# Substitutions in a nanobody directed at a BspC domain-containing protein

The target was a BspC domain-containing protein from Hyphomicrobiales, and the sequence used may be only one domain of it.

Target sequence: MKSMRLLMITAIALASVSGPSRAEAPPRKSADYKGNYRTLVKDQHASPQIADCIATGHDLVKKSRAFDRLGFTDSDVKGTKVKRQTGTFSPADRSVVSTIVSVPGQARMRSGSVDWTDITLRCGFRKDSLRAIEIKPKAR

The binder was a nanobody of 115 residues. Both chains are numbered sequentially, so antibody numbering schemes do not apply.

Starting binder: QVQLVESGGGLVQAGGSLRLSCAASGFTVSTYNIYWYRQAPGKEREWVAAILAIFGSAEYADSVKGRFTISRDNAKNTVYLQMNSLKPEDTAVYYCYVRASGRYWGQGTQVTVSA

The two are predicted to dock like this:
């Protein structure tokens, strides 16, 4: 039957549907996460959500194909934007979130000149739970 | 006003060492990310090393890892690049850089490594 063969082809295409640029579920927490989180709260006076965002971002970047390191300053933490509005995380990640934390920073590129570029670390929360995270390059 | 002044460049034989200094004013070096870049004649400026404010880690380009060490002296508000086991390909003008309220570069210091 023609429809059954189309379903087989669709199933193969669905196996590759996990697009490379979709925002991921937050990575598993590394051994460094707890110490990094604590330092941000205690020494940088970051809110729990901002600290969770940055500490999780350091774990995320280890798996990124584009970047291998994040760098933040005290003024980046202070300049973090928190938007409390229910909506989708991004056009590429339709996860429903109630808060978006946007942290300015820099990331080291893995390839090319192996340079640092300006980025925004975006974290989407549903209540107090981190649900989506991405490292977004800034336009030049 | 933010200023960065590099010093410590010079002529050195291959296998030698130099220490570059980046004296900073108008900001506190411990609260910002400080970067070393270099530019060889006819090449694009390339990143060499960084010392990060939050979590304090030092980061290096693969080409200098194990040979160069970045550090800071908060009392002197100065960042250093210790360069050991120098090679002719390390010949370049070395710049320090900070992203603060804006983007600021030092004037650069010439490092020349003879074969």
């Amino acid at each position: 039957m023609k429809s059954m063969r189309l379903l087989m082809i669709t199933a193969i295409a669905l196996a590759s549907v996990s697009g490379p640029s979709r925002a991921e579920a937050p990575p598993r927490k590394s051994a460094d996460y707890k110490g990094n989180y604590r330092t941000l709260v205690k020494d940088q006076h970051a809110s729990p959500q901002i600290a969770d965002c940055i500490a999780t971002g350091h774990d995320l970047v280890k798996k990124s194909r584009a970047f291998d390191r994040l760098g933040f300053t005290d003024s980046d933490v202070k300049g973090t934007k928190v938007k409390r509005q229910t909506g989708t995380f991004s056009p590429a990640d339709r996860s429903v979130v109630s808060t978006i934390v946007s942290v300015p920073g820099q990331a080291r590129m893995r390839s090319g000149s192996v340079d640092w570029t300006d980025i925004t670390l975006r974290c989407g929360f549903r209540k107090d739970s981190l649900r989506a995270i991405e490292i977004k390059p800034k336009a030049r | 006003q933010v200023q960065l002044v590099e010093s410590g460049g010079g002529l050195v034989q291959a296998g030698g060492s130099l220490r570059l200094s980046c004296a900073a004013s108008g900001f506190t070096v411990s609260t910002y990310n400080i970067y070393w870049y270099r530019q060889a004649p006819g090449k694009e400026r390339e990143w060499v090393a960084a010392i990060l404010a939050i979590f304090g880690s030092a980061e290096y380009a693969d080409s200098v890892k194990g040979r160069f060490t970045i550090s800071r002296d908060n009392a002197k508000n100065t960042v250093y690049l210790q360069m050991n086991s120098l090679k002719p390909e390390d010949t370049a003008v070395y710049y320090c850089y900070v992203r603060a309220s804006g983007r600021y570069w030092g004037q650069g210091t010439q490092v020349t490594v003879s074969a």

The site spanned helices, strands and loops. On one side, the target's Asn36, Thr39, Leu40, Gln44 and His58 met the tip of the binder's CDR2. On the strands, the target's Trp116 and Gln106 met residues from CDR1, CDR2 and the framework. The target's Arg69 and Arg108 paired with the binder's Glu59, while its Asp76 and Asp118 faced arginines in CDR3.

Every structure and outcome described here came from computation, not from experiment. Each mutant was built on the baseline, meaning the best design up to that point, and compared with it.

## Tyr35Met and Phe55Ser

For Tyr35Met with Phe55Ser, the predicted change in binding was a large decrease. In CDR1, Tyr35 had hydrogen-bonded to the target's Gln106 and rested on Trp116. In CDR2, Phe55 had lain against the target's Asn36, Thr39, Leu40 and His58. The mutant could not be placed reliably on the target. Methionine lacks a flat ring and serine offers little nonpolar surface, so either could have weakened the packing. The starting design remained the baseline.

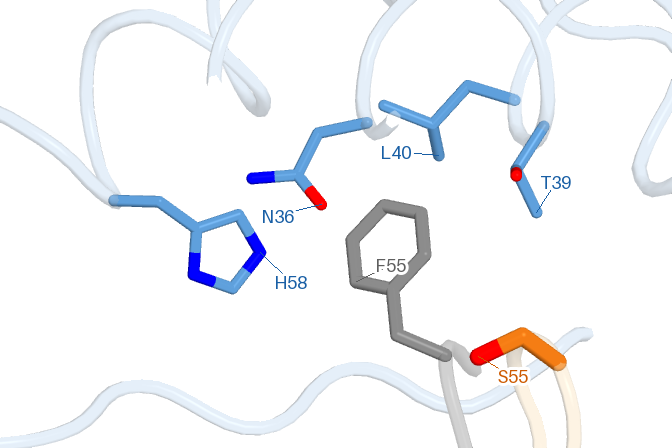
Phe55Ser beside the target's Asn36, Thr39, Leu40 and His58, with the old side chain in gray, the new one in orange and target residues in blue. Each close-up shows one of several predicted models, with close polar atoms joined by dashes; some don't hold up in repeat predictions, and the text doesn't count them.

## Ala100Met

Ala100Met had essentially no effect on the modelled interaction. Neither alanine nor methionine at this CDR3 position kept a steady contact with the target, so the longer side chain apparently found nothing to engage. It was not carried forward.

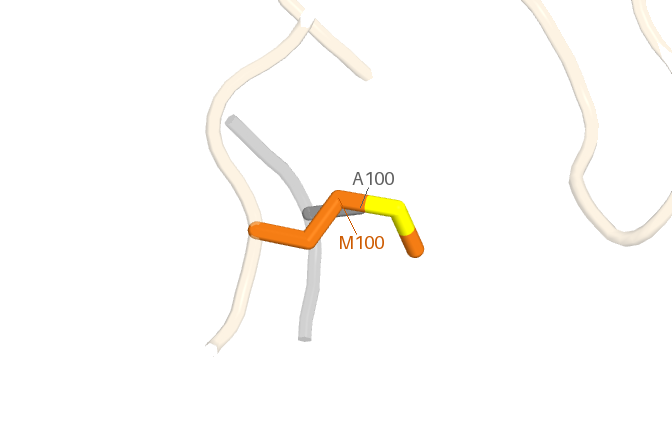
Ala100Met, with no target residue near enough to be drawn.

## Tyr32Leu and Leu52Ile

In this binder, Tyr32Leu with Leu52Ile sharply reduced predicted binding. Tyr32 in CDR1 had only grazed the target's Thr73 and Ser75, whereas Leu52 in CDR2 had been seated on Gly71 and Trp116. No dependable binding mode emerged for the mutant. Isoleucine branches nearer the backbone than leucine and may have fitted that seat poorly, although the two substitutions were not separated. Both were dropped.

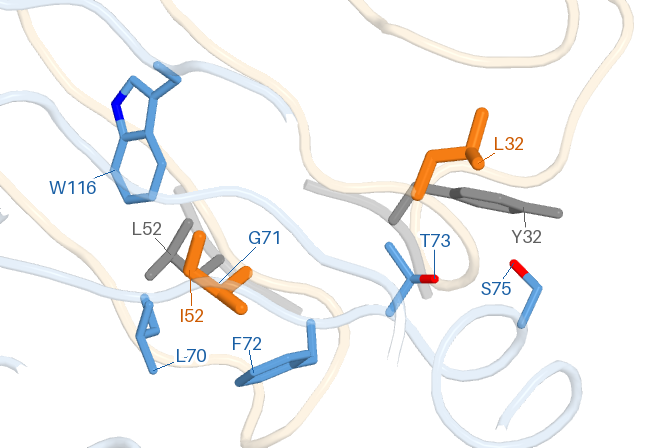
Leu52Ile and Tyr32Leu near the target's Gly71, Thr73, Ser75 and Trp116.

## Tyr32Ser and Ile54Asn

With Tyr32Ser and Ile54Asn made, the binder was expected to bind the target better. Ser32 stayed at the margin, just brushing the target's Thr73. The binder's Ile54, in CDR2, had packed against the target's Leu40, Gln44, Phe72 and Thr73; asparagine instead hydrogen-bonded to Gln44 and His58, polar partners well suited to an amide.

Elsewhere, the binder's Thr31 gained a main-chain hydrogen bond with the target's Asp74, and its Arg99 settled against Gly105 while losing the salt bridge to Asp118. The gain could have come from either substitution or from this wider adjustment. The double mutant became the baseline.

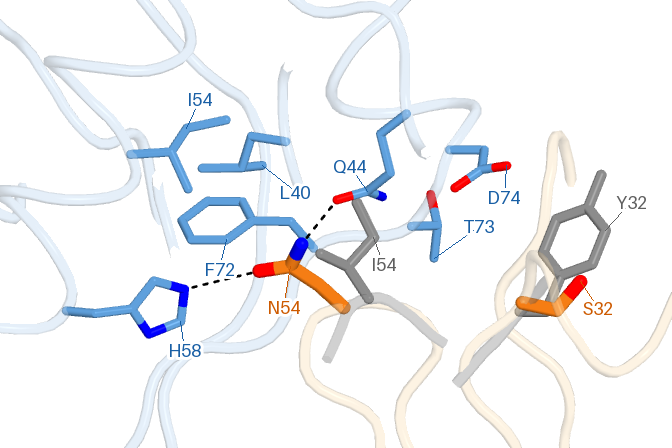
Ile54Asn and Tyr32Ser with the target's Leu40, Gln44, His58, Phe72, Thr73 and Asp74.

## Thr31Tyr

In the computational screen, Thr31Tyr was predicted to weaken binding. Like threonine, tyrosine at this CDR1 position lay against the target's Asp74 and kept the backbone hydrogen bond to it. The binder's Tyr60 even gained a backbone hydrogen bond to the target's Arg108, so the contacts did not explain the loss. Thr31 stayed.

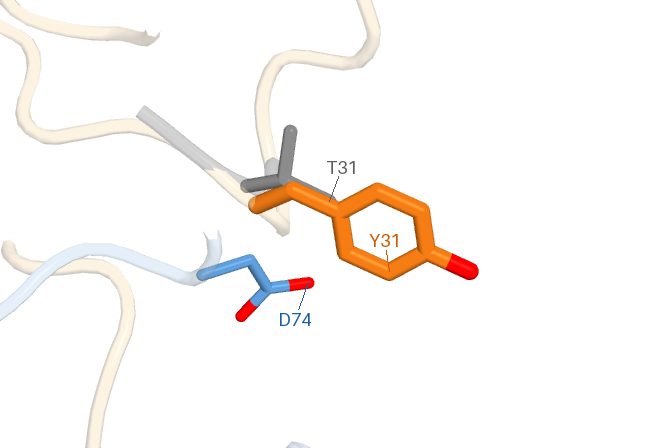
Thr31Tyr next to the target's Asp74.

## Leu52Asp and Phe55Tyr

With Leu52Asp and Phe55Tyr, the modelled complex seemed far more loosely bound. Leu52 had rested on the target's Trp116, and Phe55 on Asn36, Thr39 and His58, but the mutant's position on the target was uncertain. Burying a carboxylate against a tryptophan ring would be costly, and an added hydroxyl at position 55 would need both room and a partner. Either might have been responsible, and the baseline was unchanged.

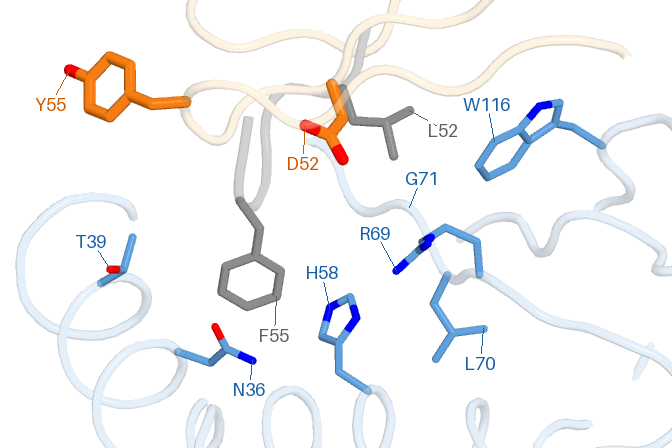
Phe55Tyr and Leu52Asp overlaid on the baseline's pose, with the target's Asn36, Thr39, His58, Gly71 and Trp116.

## Ala50Phe and Asn54Thr

Ala50Phe with Asn54Thr produced a large decrease in predicted binding. In CDR2, Ala50 had scarcely reached the target's Trp116, while phenylalanine packed against Arg69, Arg108 and Trp116. Thr54 gave up asparagine's hydrogen bonds to the target's Gln44 and His58, instead lying against Phe72 and bonding to its backbone.

The binder's Leu52 also picked up the target's Arg69, but the framework lost ground: Trp47 came away from the target's Arg108 and Trp116, and Tyr37 lost its hydrogen bond to Asp115. The new ring may have won its contacts by displacing Trp47, though Thr54 could also have contributed. Neither substitution was kept.

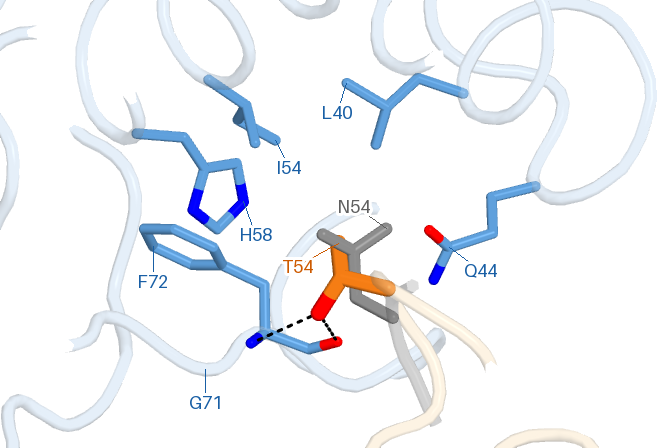
Asn54Thr among the target's Leu40, Gln44, His58, Gly71 and Phe72.

## Thr31Phe and Leu52His

Thr31Phe with Leu52His was strongly unfavorable for the modelled interaction. Thr31 had engaged the target's Asp74 and Leu52 its Trp116, and no reliable complex was found for the mutant. An aromatic ring at position 31 had already fared poorly, and histidine put a rigid, polar ring where an aliphatic side chain had been. Both may have mattered, and both were discarded.

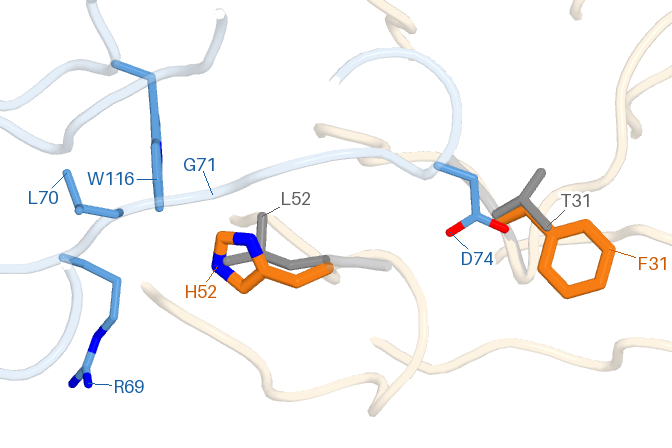
Thr31Phe and Leu52His overlaid on the baseline's pose, with the target's Gly71, Asp74 and Trp116.

## Glu59Arg

Glu59Arg on its own greatly reduced predicted binding. Glu59, in CDR2, had formed salt bridges with the target's Arg69 and Arg108 and packed against them and Trp116. The mutant could not be positioned with confidence. Reversing the charge most likely replaced attraction to those arginines with repulsion. The baseline kept its glutamate.

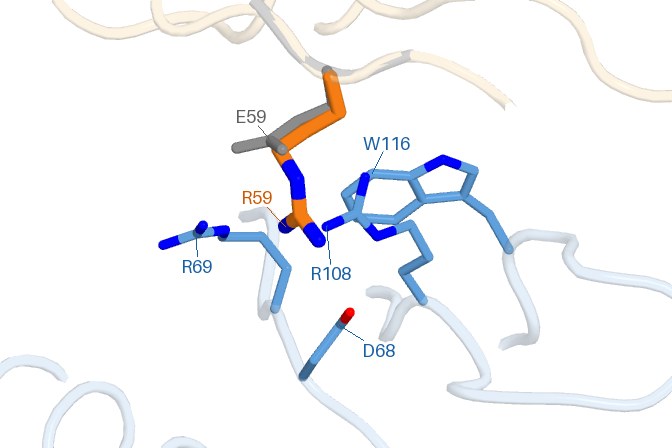
Glu59Arg overlaid on the baseline's pose, with the target's Asp68, Arg69, Arg108 and Trp116.

## Tyr35Phe

Once Tyr35Phe was made, the binder was predicted to bind better. Removing the hydroxyl ended the hydrogen bond to the target's Gln106, but the ring stayed on Trp116 and now packed against Gln106 too. The binder's Asn33 took up a hydrogen bond to that glutamine, and its Arg99 regained the salt bridge to the target's Asp118 while leaving Gly105.

The ring thus appeared to be the useful part of residue 35, with a neighbor able to satisfy the glutamine. This mutant became the baseline, carrying Ser32, Phe35 and Asn54.

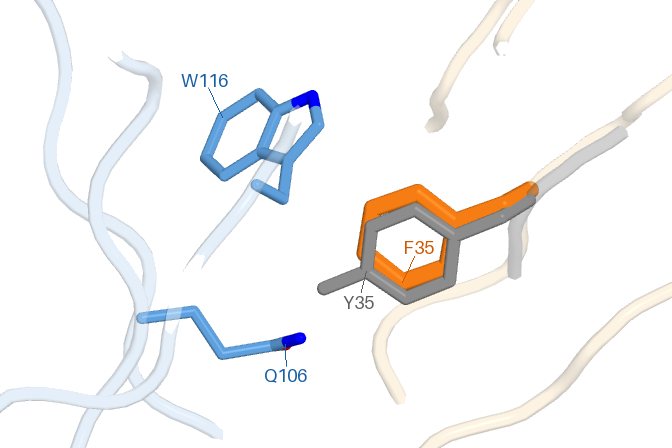
Tyr35Phe against the target's Gln106 and Trp116.

## Leu52Val and Asn54Phe

Leu52Val with Asn54Phe was predicted to weaken binding severely. Val52 still reached the target's Trp116 and added Gly71. In this baseline, Asn54 had hydrogen-bonded to the target's His58 and the backbone of Phe72; phenylalanine lost those bonds and lay against Gln44 and Asp74. The ring may have been too bulky for this spot, or valine may have filled its seat less well, but the contacts did not settle which. The pair was not retained.

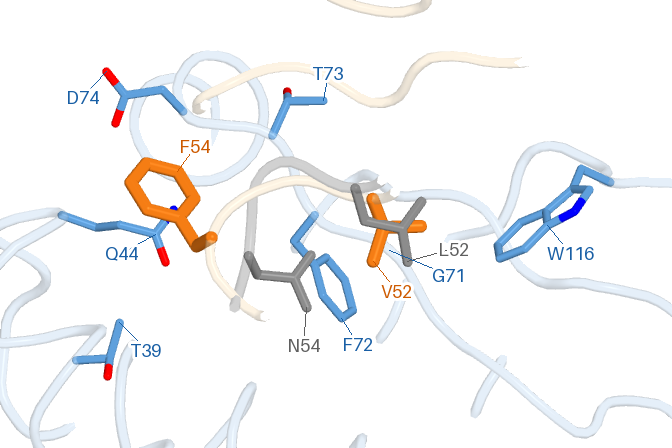
Asn54Phe and Leu52Val with the target's Gln44, Gly71, Phe72, Asp74 and Trp116.

## Asn33Asp and Leu52Phe

With Asn33Asp and Leu52Phe, the predicted complex seemed much more loosely bound. Asn33, in CDR1, had packed against the target's Thr73 and hydrogen-bonded to Gln106, while Leu52 had sat on Trp116. The mutant yielded no trustworthy arrangement. It introduced a charge at one contact and extra bulk at another, and this comparison alone could not distinguish their effects. The baseline stood.

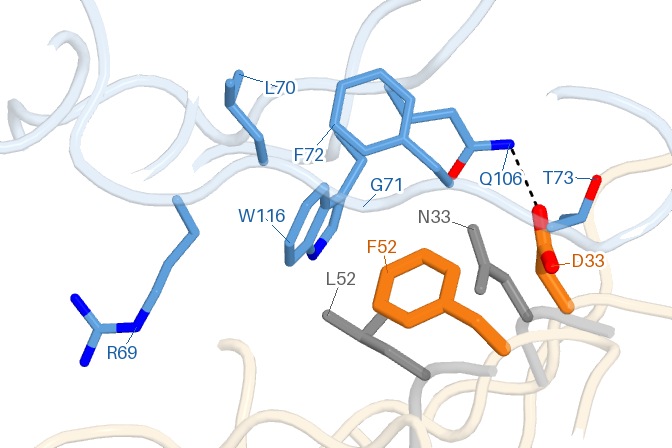
Asn33Asp and Leu52Phe near the target's Gly71, Thr73, Gln106 and Trp116.

## Glu59Thr and Arg99Asn

For Glu59Thr with Arg99Asn, computed binding showed a large decrease. Glu59 had paired with the target's Arg69 and Arg108, and Arg99 in CDR3 had paired with Asp76 and Asp118 while packing on Gln106. The mutant's placement was unreliable. Short, neutral side chains could not make those salt bridges, a plausible cause, although the cost of each substitution remained unknown. Both charges were retained.

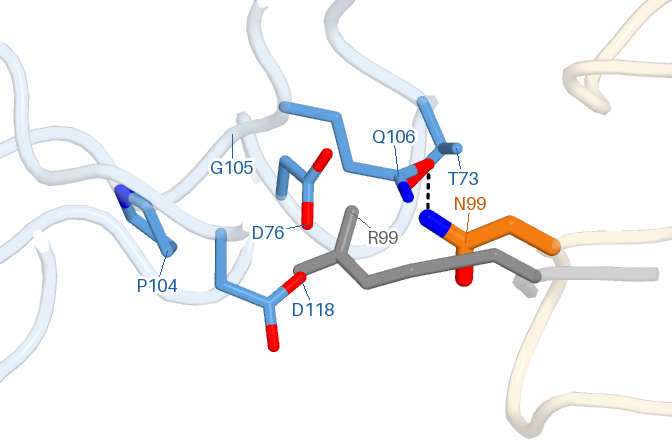
Arg99Asn with the target's Asp76, Gly105, Gln106 and Asp118.

## Asn33Asp

Asn33Asp alone was strongly unfavorable for predicted binding. Where asparagine had contacted the target's Thr73 and Gln106, aspartate left no well-defined complex. The two are nearly the same size, but aspartate cannot donate a side-chain hydrogen bond, and its charge may have been unwelcome near the target's Asp74 and Asp76. This substitution was therefore enough to account for the earlier result with Leu52Phe, leaving the effect of that phenylalanine unresolved. Asn33 stayed.

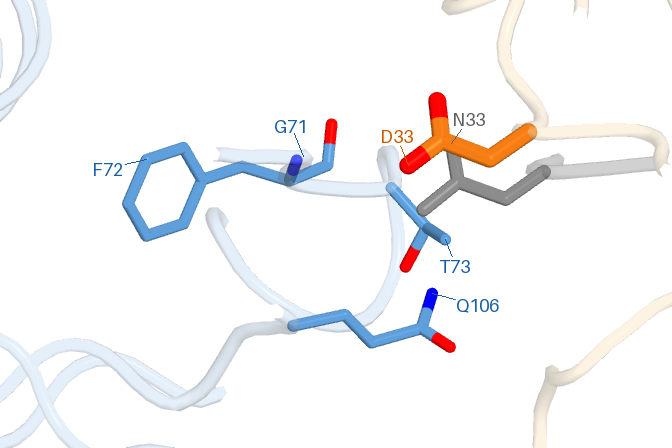
Asn33Asp beside the target's Gly71, Phe72, Thr73 and Gln106.

## Arg99Lys

In this binder, Arg99Lys did not appreciably alter predicted binding. Lysine kept the salt bridge to the target's Asp76 and the packing on Gln106, but lost the bridge to Asp118. A long, positive side chain reaching Asp76 therefore seemed sufficient. With nothing gained, the baseline kept arginine.

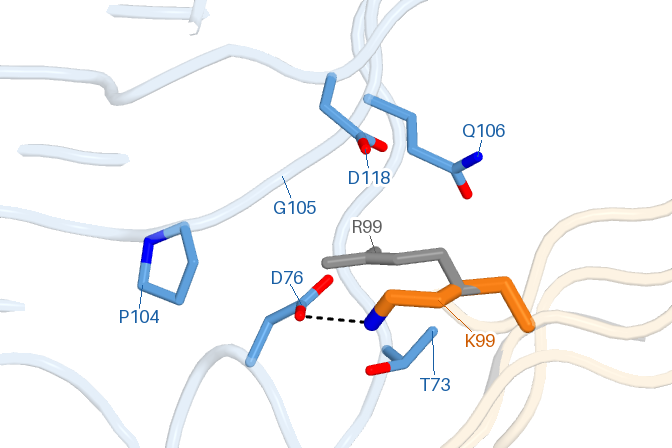
Arg99Lys with the target's Asp76, Gly105, Gln106 and Asp118.

## Asn54Ile and Phe55Leu

With Asn54Ile and Phe55Leu made, the binder was expected to bind far better. The restored isoleucine gave up the hydrogen bond to the target's His58 but packed against Gln44, Phe72, Thr73, Asp74 and Val77, and formed a main-chain hydrogen bond with Phe72. Leu55 kept phenylalanine's contacts with the target's Asn36, Thr39 and His58, added Leu40, and bonded through its backbone to Gln44.

Nearby, the binder's Ala53 also gained a backbone hydrogen bond to the target's Gln44, and its Leu52 reached Gly71. Its Arg99 again exchanged the target's Asp118 for Gly105.

Since Ile54 had earlier been replaced in a mutant that improved, its value probably depended on its neighbors. The smaller leucine may have let the CDR2 tip settle more closely, but neither substitution was tested alone. This mutant became the baseline.

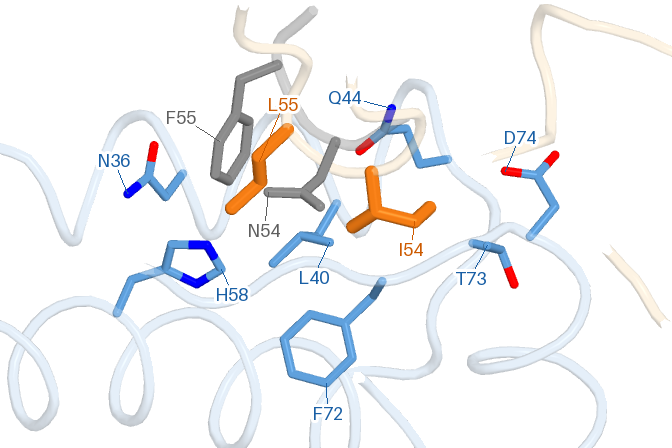
Asn54Ile and Phe55Leu with the target's Asn36, Leu40, Gln44, His58, Phe72, Thr73 and Asp74.

## The final design

That last mutant was the best overall, with a confidently modelled interface and far better predicted binding than the starting design. Its net changes were Tyr32Ser, Tyr35Phe and Phe55Leu, position 54 having returned to isoleucine.

Final binder: QVQLVESGGGLVQAGGSLRLSCAASGFTVSTSNIFWYRQAPGKEREWVAAILAILGSAEYADSVKGRFTISRDNAKNTVYLQMNSLKPEDTAVYYCYVRASGRYWGQGTQVTVSA

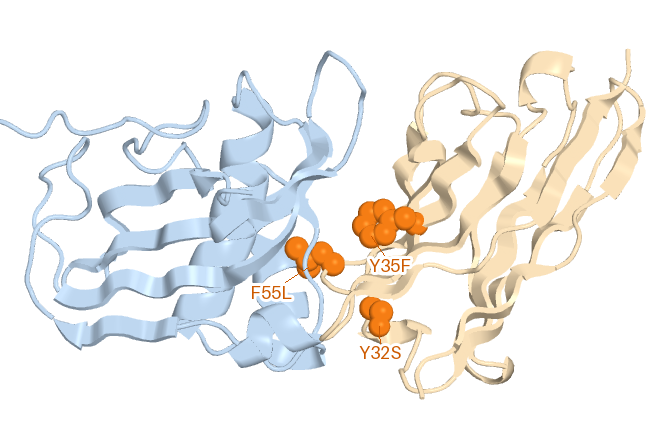
The whole final complex, with the target in pale blue, the binder in pale orange and side chains that differ from the start as orange spheres.

## What this target wants from a binder

The predictions favored a nonpolar cover for the target's Trp116, supplied by the binder's Phe35, Trp47, Ala50 and Leu52. At the CDR2 tip they favored the aliphatic pair Ile54 and Leu55, lying between the target's Leu40, His58 and Phe72, with the loop's backbone bonded to Gln44 and Phe72.

Around this packing they favored matched polar groups: a neutral amide at binder position 33 for the target's Gln106, an acid at 59 for Arg69 and Arg108, and arginine or lysine at 99 for Asp76. The binder's Tyr37, Tyr60 and Arg103 also engaged the target's Asp115, Arg108 and Asp118, respectively, but were never varied. Serine sufficed at binder position 32, and methionine at 100 added nothing.

The clearest things to avoid were an acid at binder position 33, a positive charge at 59 and tyrosine in place of Thr31. Every mutant that replaced Leu52 or enlarged Ala50 also had much weaker predicted binding, but each carried a second substitution, so the case for leaving those two alone was less certain.